# Binder design against the fatty acid-binding protein homolog from Ascaridoidea

The target is the fatty acid-binding protein homolog from Ascaridoidea.

Target sequence: MRCLVALILTVLIVTPEVEAKTLPDKFLGTFKLERDENFDEYLKARGYGWIMRQVIKLAGVTKKFRNAASGKPDRYDMENLTTKKDTHHKDWALGEEFQDEALDSTQHKITFDLKDPNTLTETHIKVDDPTDVETYEYRRDGDYLVMKMSWKGVSTSRYYKKQ

Starting binder sequence: SAARQEVQANAERLLAELREDVKGKSELEVYDLMDKTATRLAAIVAKVKAEHDNLDGVDEVIKSFIQNLFEIYVTL

In silico complex, binder last:
Amino acid sequence: MRCLVALILTVLIVTPEVEAKTLPDKFLGTFKLERDENFDEYLKARGYGWIMRQVIKLAGVTKKFRNAASGKPDRYDMENLTTKKDTHHKDWALGEEFQDEALDSTQHKITFDLKDPNTLTETHIKVDDPTDVETYEYRRDGDYLVMKMSWKGVSTSRYYKKQ
Amino acid sequence: SAARQEVQANAERLLAELREDVKGKSELEVYDLMDKTATRLAAIVAKVKAEHDNLDGVDEVIKSFIQNLFEIYVTL
């Protein structure tokens, strides 16, 4: 006499849900370069002579950060609109490397990420010279988006006013 | 001033040479030519400032030179 109870063990395969990082709303918007601190010394550290430093400093820069036009959640678009050249970085996610053309007209591997809730980072690795790595830091300060750049121990801050 | 005239003559020569030298060049080659041209004028300005007491008008020539370089820069 046999009661065959087929115990169907439904193994619920629960993959750990890794939450996508969300860019804080304070970093979204249009930000126009208004002023800087120590930018001349940073350019000097990058190897520019004083006349070329003056030429470079004449360029206007506007940065835009937006939710991706694709509508994908936790995806973003970023633009650099400058007097000489524009860049458009589409559909990126925090912590996810992508490849695109940068303002120097060369290919970079680019990562946007959060160092902490108040600090957005942008890391560039040149495809043609992967030892050339630079990380920019963005923080909000009142109406400004403040971009910090450093090279060989020389730091600059550029202040972009929210439009 | 004599300083102004010397810097002006050199700036005009350097810009004329640069405008010819950039023809048919890649963006990176043009940027390099601009940097070399700017470095050459900077050296001339330093020499002129060391050799002259009266520098009236030199800054205006330098500003004009920078504006001309900027125009080349943005048209790459």
């Amino acid at each position: 006499m046999r009661c065959l109870v087929a115990l169907i063990l439904t193994v619920l395969i629960v993959t750990p849900e890794v939450e996508a990082k969300t860019l804080p709303d304070k970093f979204l918007g249009t930000f126009k370069l208004e002023r800087d601190e120590n930018f001349d010394e940073y350019l000097k550290a990058r190897g520019y002579g004083w006349i070329m430093r003056q030429v470079i400093k004449l360029a206007g820069v506007t940065k835009k950060f937006r939710n991706a036009a694709s509508g994908k959640p936790d995806r973003y678009d970023m633009e650099n609109l400058t007097t000489k050249k524009d860049t458009h970085h589409k559909d990126w996610a925090l912590g996810e490397e992508f490849q695109d053309e940068a303002l120097d007209s060369t290919q970079h591997k680019i990562t946007f990420d959060l160092k902490d809730p108040n600090t957005l980072t942008e890391t560039h690795i040149k495809v043609d010279d992967p030892t050339d790595v630079e990380t920019y830091e963005y923080r909000r300060d009142g109406d400004y988006l403040v971009m910090k750049m450093s090279w060989k121990g020389v730091s600059t801050s550029r202040y972009y006013k929210k439009q | 001033s004599a300083a102004r005239q010397e810097v002006q003559a050199n700036a005009e020569r350097l810009l004329a040479e640069l405008r010819e030298d950039v023809k048919g060049k890649s963006e990176l080659e043009v940027y390099d030519l601009m940097d070399k041209t700017a470095t050459r004028l900077a050296a001339i300005v330093a020499k002129v400032k060391a050799e002259h007491d009266n520098l009236d008008g030199v800054d205006e020539v330098i500003k004009s030179f920078i504006q001309n370089l900027f125009e080349i820069y943005v048209t790459l």

Every structure here is modeled, and every statement about binding is a prediction drawn from the modeled interface rather than a measurement.

## The binder's helical contact face

The first candidate changes binder Val74 to Ala, and according to the structural model this decreases binding to the target. Val74 sits near the end of helix 3, resting against Thr83 in a target loop. With alanine there, the binder cannot be placed reliably, so there are no new contacts to compare. A reasonable inference is that a lone methyl group is too short to support this contact. The starting design remains the template.

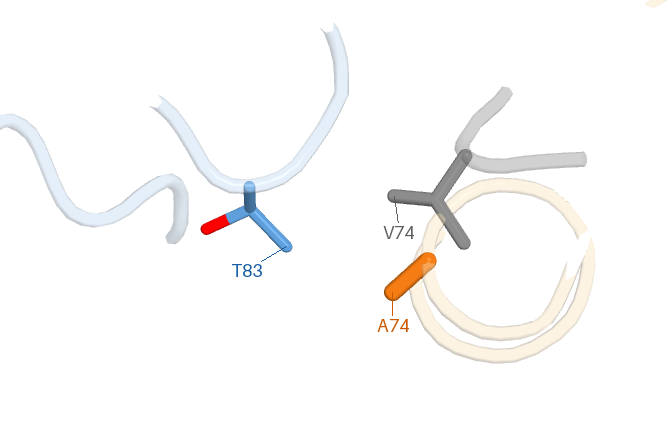
Binder Val74 to Ala, with the old side chain in gray, the new one in orange and target Thr83 in blue. The close-ups each come from a single predicted structure, whose polar contacts are dashed; some don't hold up in repeat predictions, and the text doesn't count them.

Changing Tyr31 to Phe, in binder helix 2, is predicted to improve binding. The tyrosine hydrogen-bonds to target Tyr48 and lies against both Tyr48 and Met52. Phenylalanine gives up the hydrogen bond, keeps that packing and also reaches target Ile56. These neighbors are largely nonpolar, so the hydroxyl may cost more to pull out of water than its hydrogen bond repays. Phe31 goes into the template.

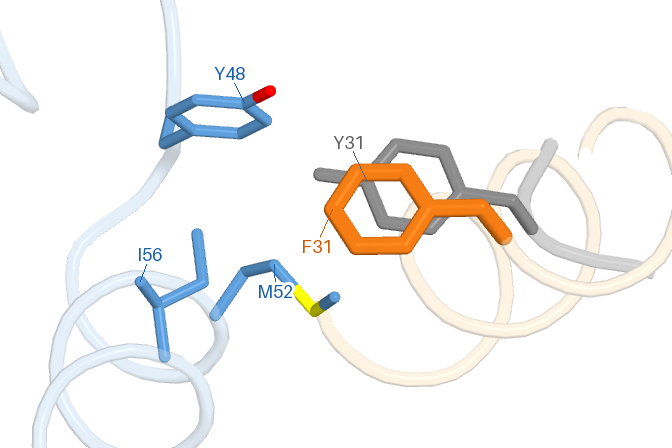
Binder Tyr31 to Phe, beside target Tyr48, Met52 and Ile56.

The replacement of Phe70 with Gln leaves a far weaker binder in the prediction. From helix 3, the phenyl ring spans target Val55, Leu58, Ala59 and Thr83, linking a helical surface to a neighboring loop. The glutamine candidate has no dependable bound arrangement. A flexible, polar amide is presumably a poor substitute for a broad ring on this mostly hydrophobic patch, and Phe70 stays.

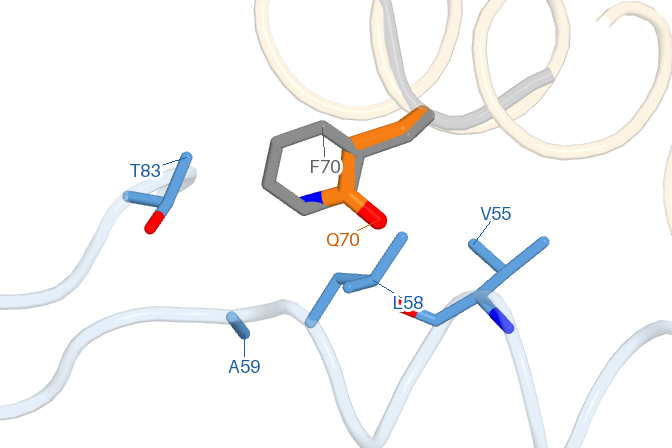
Binder Phe70 to Gln, with target Val55, Leu58, Ala59 and Thr83.

In the model, Asp35 to Val leaves binding to the target essentially unaffected. The aspartate, on helix 2, only grazes target Gly49 and Met52. Valine makes fuller contact with Met52, as a nonpolar side chain might, but binder Phe31 loses touch with target Ile56. The gain and the loss may cancel, and the template keeps Asp35.

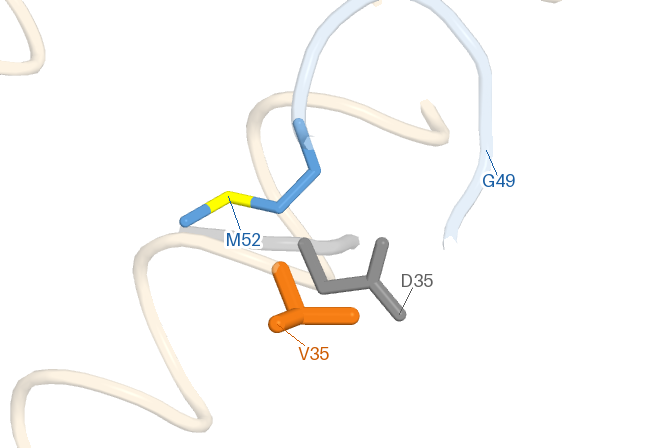
Binder Asp35 to Val, near target Gly49 and Met52.

## The C-terminus and the start of helix 2

Leu76 to Ala is expected to improve binding by a large margin. The leucine is the binder's last residue, just beyond helix 3, and in the template it makes only glancing contact with target Lys84. Alanine instead hydrogen-bonds to Lys84 through its backbone. Removing a bulky side chain that does little packing may let the chain end settle where its polar atoms are useful. Ala76 joins Phe31 in the template.

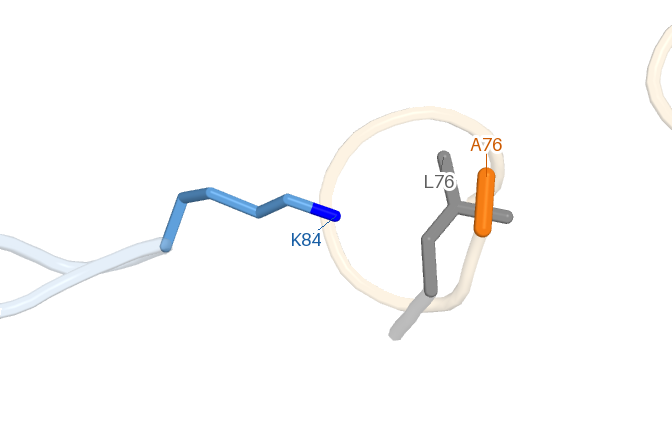
Binder Leu76 to Ala, next to target Lys84.

Changing Leu28 to Asn gives a binder predicted to be about equally good. Leu28, early in helix 2, leans on target Thr106, whereas asparagine just brushes target Asp104 and Thr106. Giving up that packing costs little, which suggests that this polar edge of the site does not depend on a hydrophobic partner. The replacement is not carried forward.

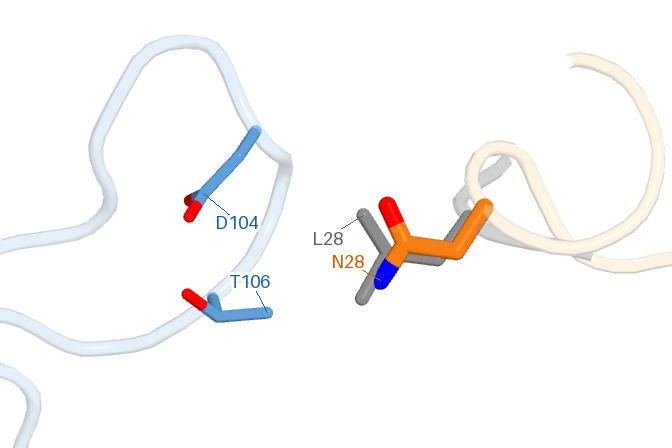
Binder Leu28 to Asn, with target Asp104 and Thr106.

According to the structural model, Glu27 to Ala has no real effect on binding. This helix 2 glutamate lies against target Lys84 and Ser105 and hydrogen-bonds to the serine, while alanine retains only a faint contact with Ser105. Polar groups at an interface edge can often bond to water about as well as to each other, which may explain the tolerance. Glu27 is retained.

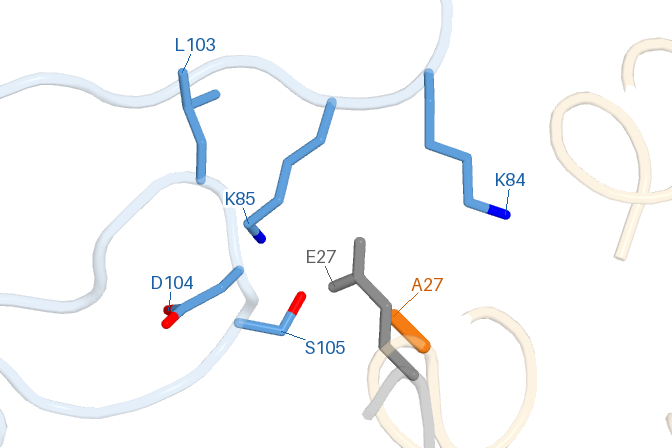
Binder Glu27 to Ala, among target Lys84, Lys85, Leu103, Asp104 and Ser105.

## Along the binder's helices

Asp35 to Met probably makes no difference to binding, going by the model. The aspartate sits at the fringe of target Tyr48 and Met52, and methionine settles against both. Meanwhile, binder Phe31 loses target Ile56 and binder Ala42 loses target Ile51. As with valine here, extra local packing seems to be offset elsewhere, so the template is unchanged.

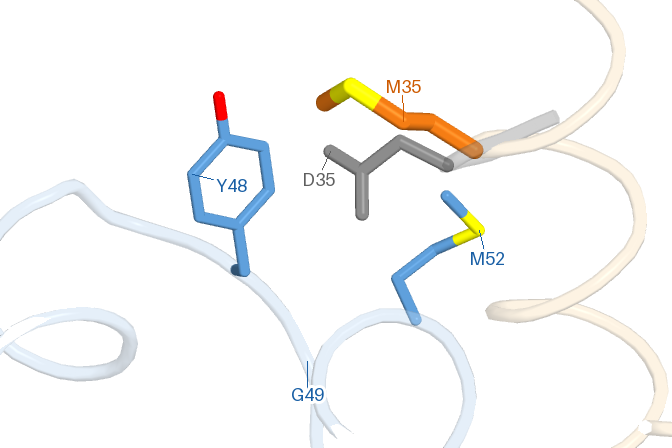
Binder Asp35 to Met, near target Tyr48, Gly49 and Met52.

Met34 to Gln leaves the candidate a much weaker binder by prediction. Met34 projects from helix 2 onto target Met52, and with glutamine the model finds no trustworthy placement for the binder. The two side chains are similar in length, so polarity is the likelier cause: an amide pressed against methionine would shed water without gaining a good hydrogen-bond partner. Glutamine is not adopted.

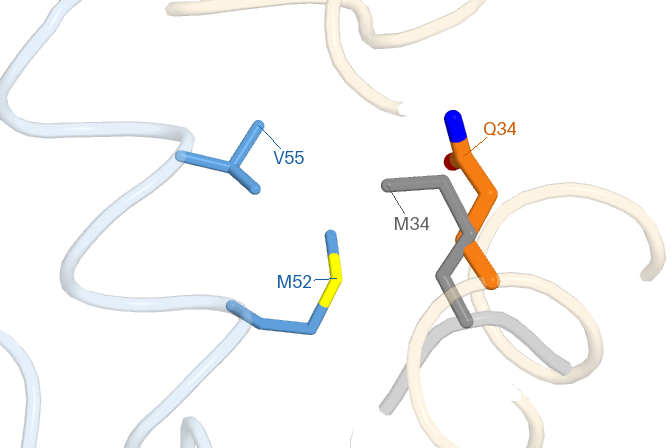
Binder Met34 to Gln, with target Met52 and Val55.

Back on helix 3, Val74 to Leu leaves modeled binding about where it is. In this template the valine only skims target Thr83 and Lys84, and the longer leucine fits against both. The closer contact brings no clear benefit. Together with the alanine result, this suggests that valine already supplies enough nonpolar bulk, and it stays.

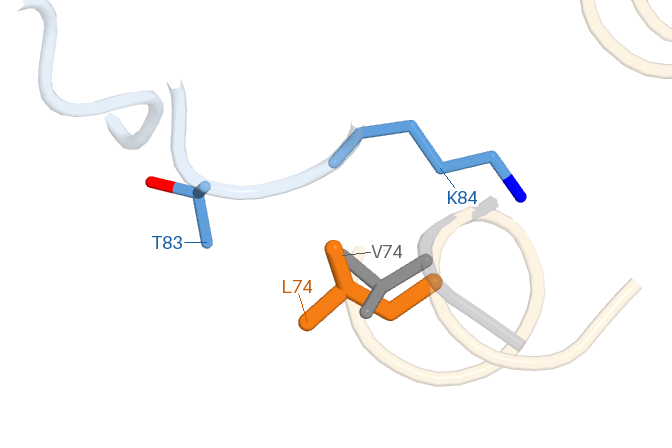
Binder Val74 to Leu, beside target Thr83 and Lys84.

Ala16 to Lys is predicted to make little or no difference to binding. Position 16 is on binder helix 1, and neither residue keeps up any contact with the target. A long, charged side chain can presumably stay solvated there without disturbing the interface. The template keeps Ala16.

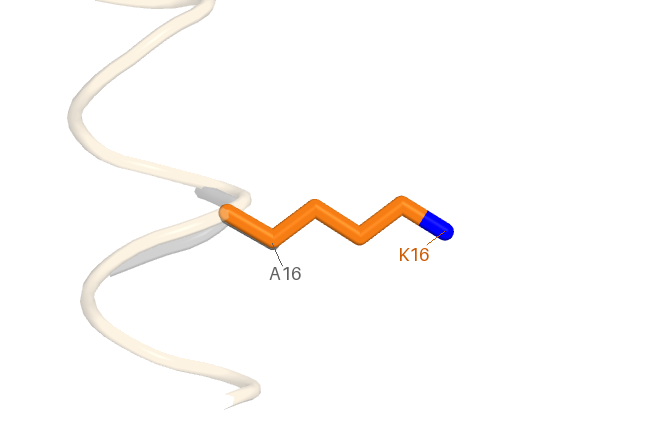
Binder Ala16 to Lys, with no target residue close enough to be drawn.

## Facing the target helix, from Trp50 to Leu58

Replacing Ile66 with Phe yields what is computed to be a far weaker binder. Ile66, in the middle of helix 3, fits against target Gln54 and Val55. The phenylalanine candidate gives no reliable complex, so its contacts cannot explain the result. Since both residues are hydrophobic, size and shape are the likely problem, with a rigid ring perhaps holding the helices apart. Ile66 stays.

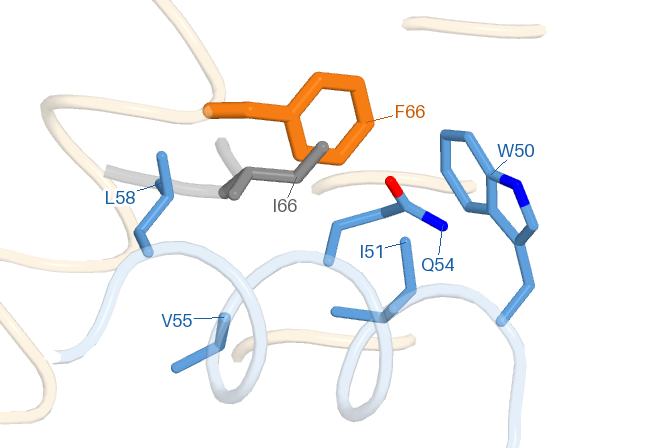
Binder Ile66 to Phe, with target Trp50, Ile51, Gln54, Val55 and Leu58.

According to the model, Ile62 to Ala sharply decreases binding to the target. The isoleucine reaches from helix 3 to target Trp50, while alanine makes no lasting contact. Other contacts shift too. On helix 3, binder Ile66, Tyr73 and Val74 pick up target Trp50, Val55 and Lys84, respectively. On helix 2, binder Ala38, Leu41 and Ala42 lose target Met52, Ile51 and Trp50, respectively. Bulk at position 62 may therefore help seat both helices, and Ile62 is kept.

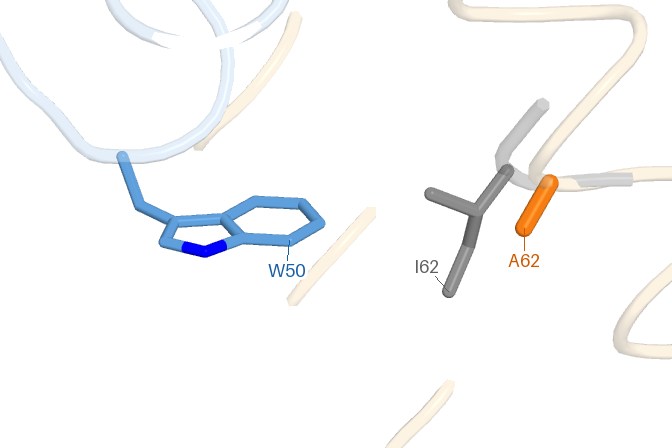
Binder Ile62 to Ala, next to target Trp50.

Ala38 to Trp is expected to impair binding. The alanine, on helix 2, tucks against target Ile51 and Met52, whereas tryptophan meets target Trp50 and Ile51. Binder Met34, Ile66 and Leu69 gain contact with target Val55, Trp50 and Ile51, respectively. However, binder Glu27 loses its hydrogen bond to target Ser105, and binder Phe31 and Leu41 part from target Ile56 and Ile51. The large indole appears to push the binder into a less favorable seating, so Ala38 remains.

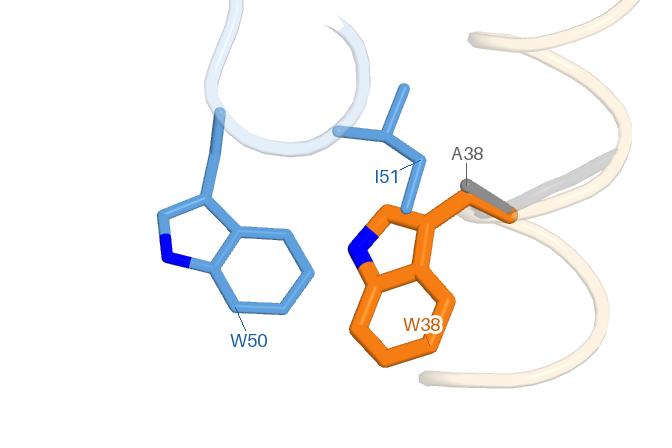
Binder Ala38 to Trp near target Trp50 and Ile51, with the old binder laid onto the new pose.

Met34 to Val makes for a stronger binder in the prediction. Valine keeps the contact that methionine has with target Met52. Elsewhere, binder Glu27 gains a salt bridge to target Lys85, and binder Phe31 loses target Ile56. Unlike glutamine, valine preserves the nonpolar character of the position, and its compact shape may let helix 2 sit more favorably. The contacts alone do not show how much the salt bridge contributes. Val34 enters the template alongside Phe31 and Ala76.

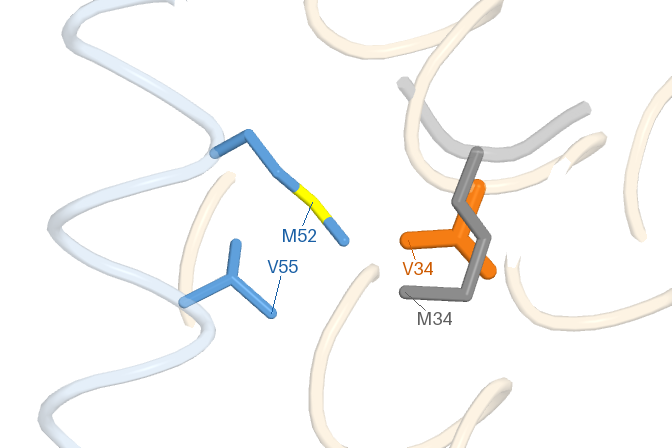
Binder Met34 to Val, with target Met52 and Val55.

## The aliphatic side chains of helix 3

In the structural model, Ile66 to Val leaves binding essentially unaffected. Valine touches the same target residues, Gln54 and Val55, and binder Ile62 gains a contact with target Ile51. Set against the phenylalanine result, this suggests a snug space that accepts a slightly smaller branched residue much more readily than a ring. The template keeps Ile66.

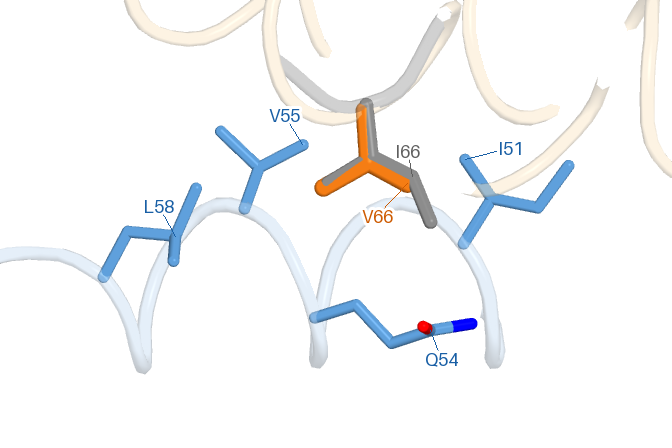
Binder Ile66 to Val, among target Ile51, Gln54, Val55 and Leu58.

Ile62 to Val probably makes no difference to binding, as predicted here. Valine holds on to isoleucine's partner, target Trp50, and also meets target Ile51. Alanine loses the tryptophan and fares much worse, so the requirement seems to be a nonpolar side chain large enough to reach that ring. With no clear gain from valine, Ile62 stays.

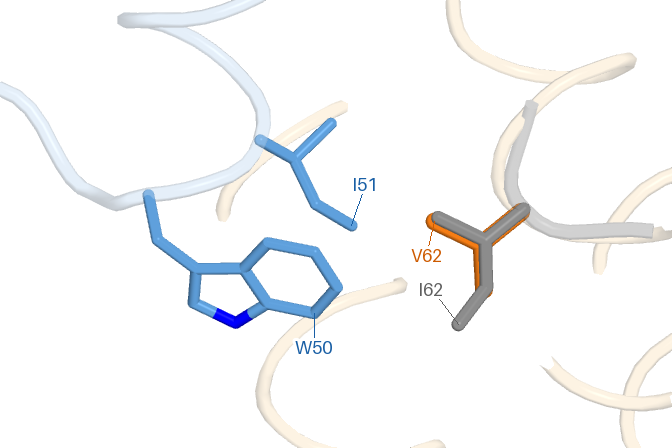
Binder Ile62 to Val, beside target Trp50 and Ile51.

Val74 to Tyr leaves the candidate a weaker binder in the model. Valine rests on target Thr83, and tyrosine covers both Thr83 and Lys84, while binder Glu27 loses its packing against target Ser105. The local contacts do not explain the drop, since leucine reaches the same residues without penalty in an earlier template. The larger ring may nudge this end of the binder out of position. Val74 is retained.

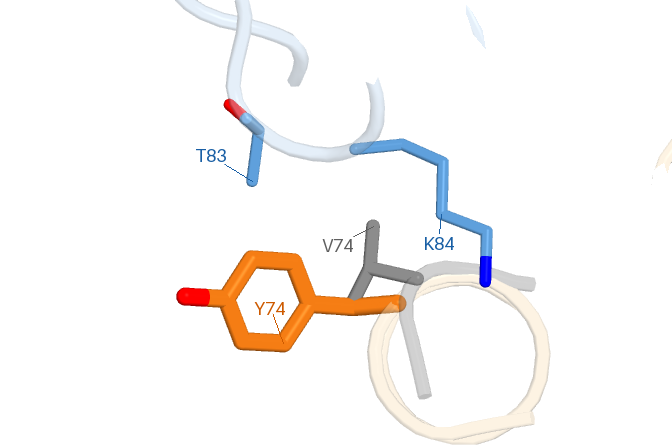
Binder Val74 to Tyr, with target Thr83 and Lys84.

## The interface as a whole

The best design in the series carries Tyr31 to Phe, Met34 to Val and Leu76 to Ala. It is predicted to bind far better than the starting design, and its interface is modeled with confidence.

Final binder sequence: SAARQEVQANAERLLAELREDVKGKSELEVFDLVDKTATRLAAIVAKVKAEHDNLDGVDEVIKSFIQNLFEIYVTA

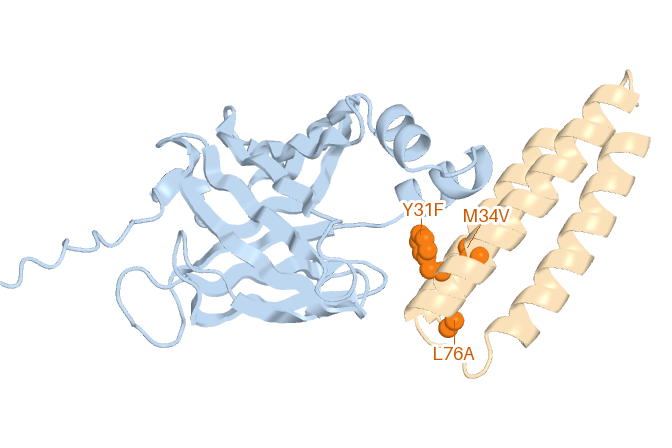
The final complex, with the target in pale blue, the binder in pale orange and the side chains that differ from the start as orange spheres.

The predictions favor a closely fitted hydrophobic face, formed by binder helices 2 and 3, over target Trp50, Ile51, Met52, Val55 and Leu58. On helix 2, that means phenylalanine rather than tyrosine at 31, a compact nonpolar residue such as valine at 34, and a small one at 38. On helix 3, it means isoleucine or valine at 62 and 66, phenylalanine at 70, and valine or leucine at 74. At the C-terminus, alanine is favored over leucine, with its backbone bonding to target Lys84. Binder Leu41, Ala42, Phe65, Leu69 and Tyr73 also touch the target, but their preferences are untested.

The replacements tried at binder positions 16, 27, 28 and 35 matter little. What the predictions disfavor is a polar amide at 34 or 70, trimming 62 or 74 to alanine, and a large aromatic ring at 38, 66 or 74.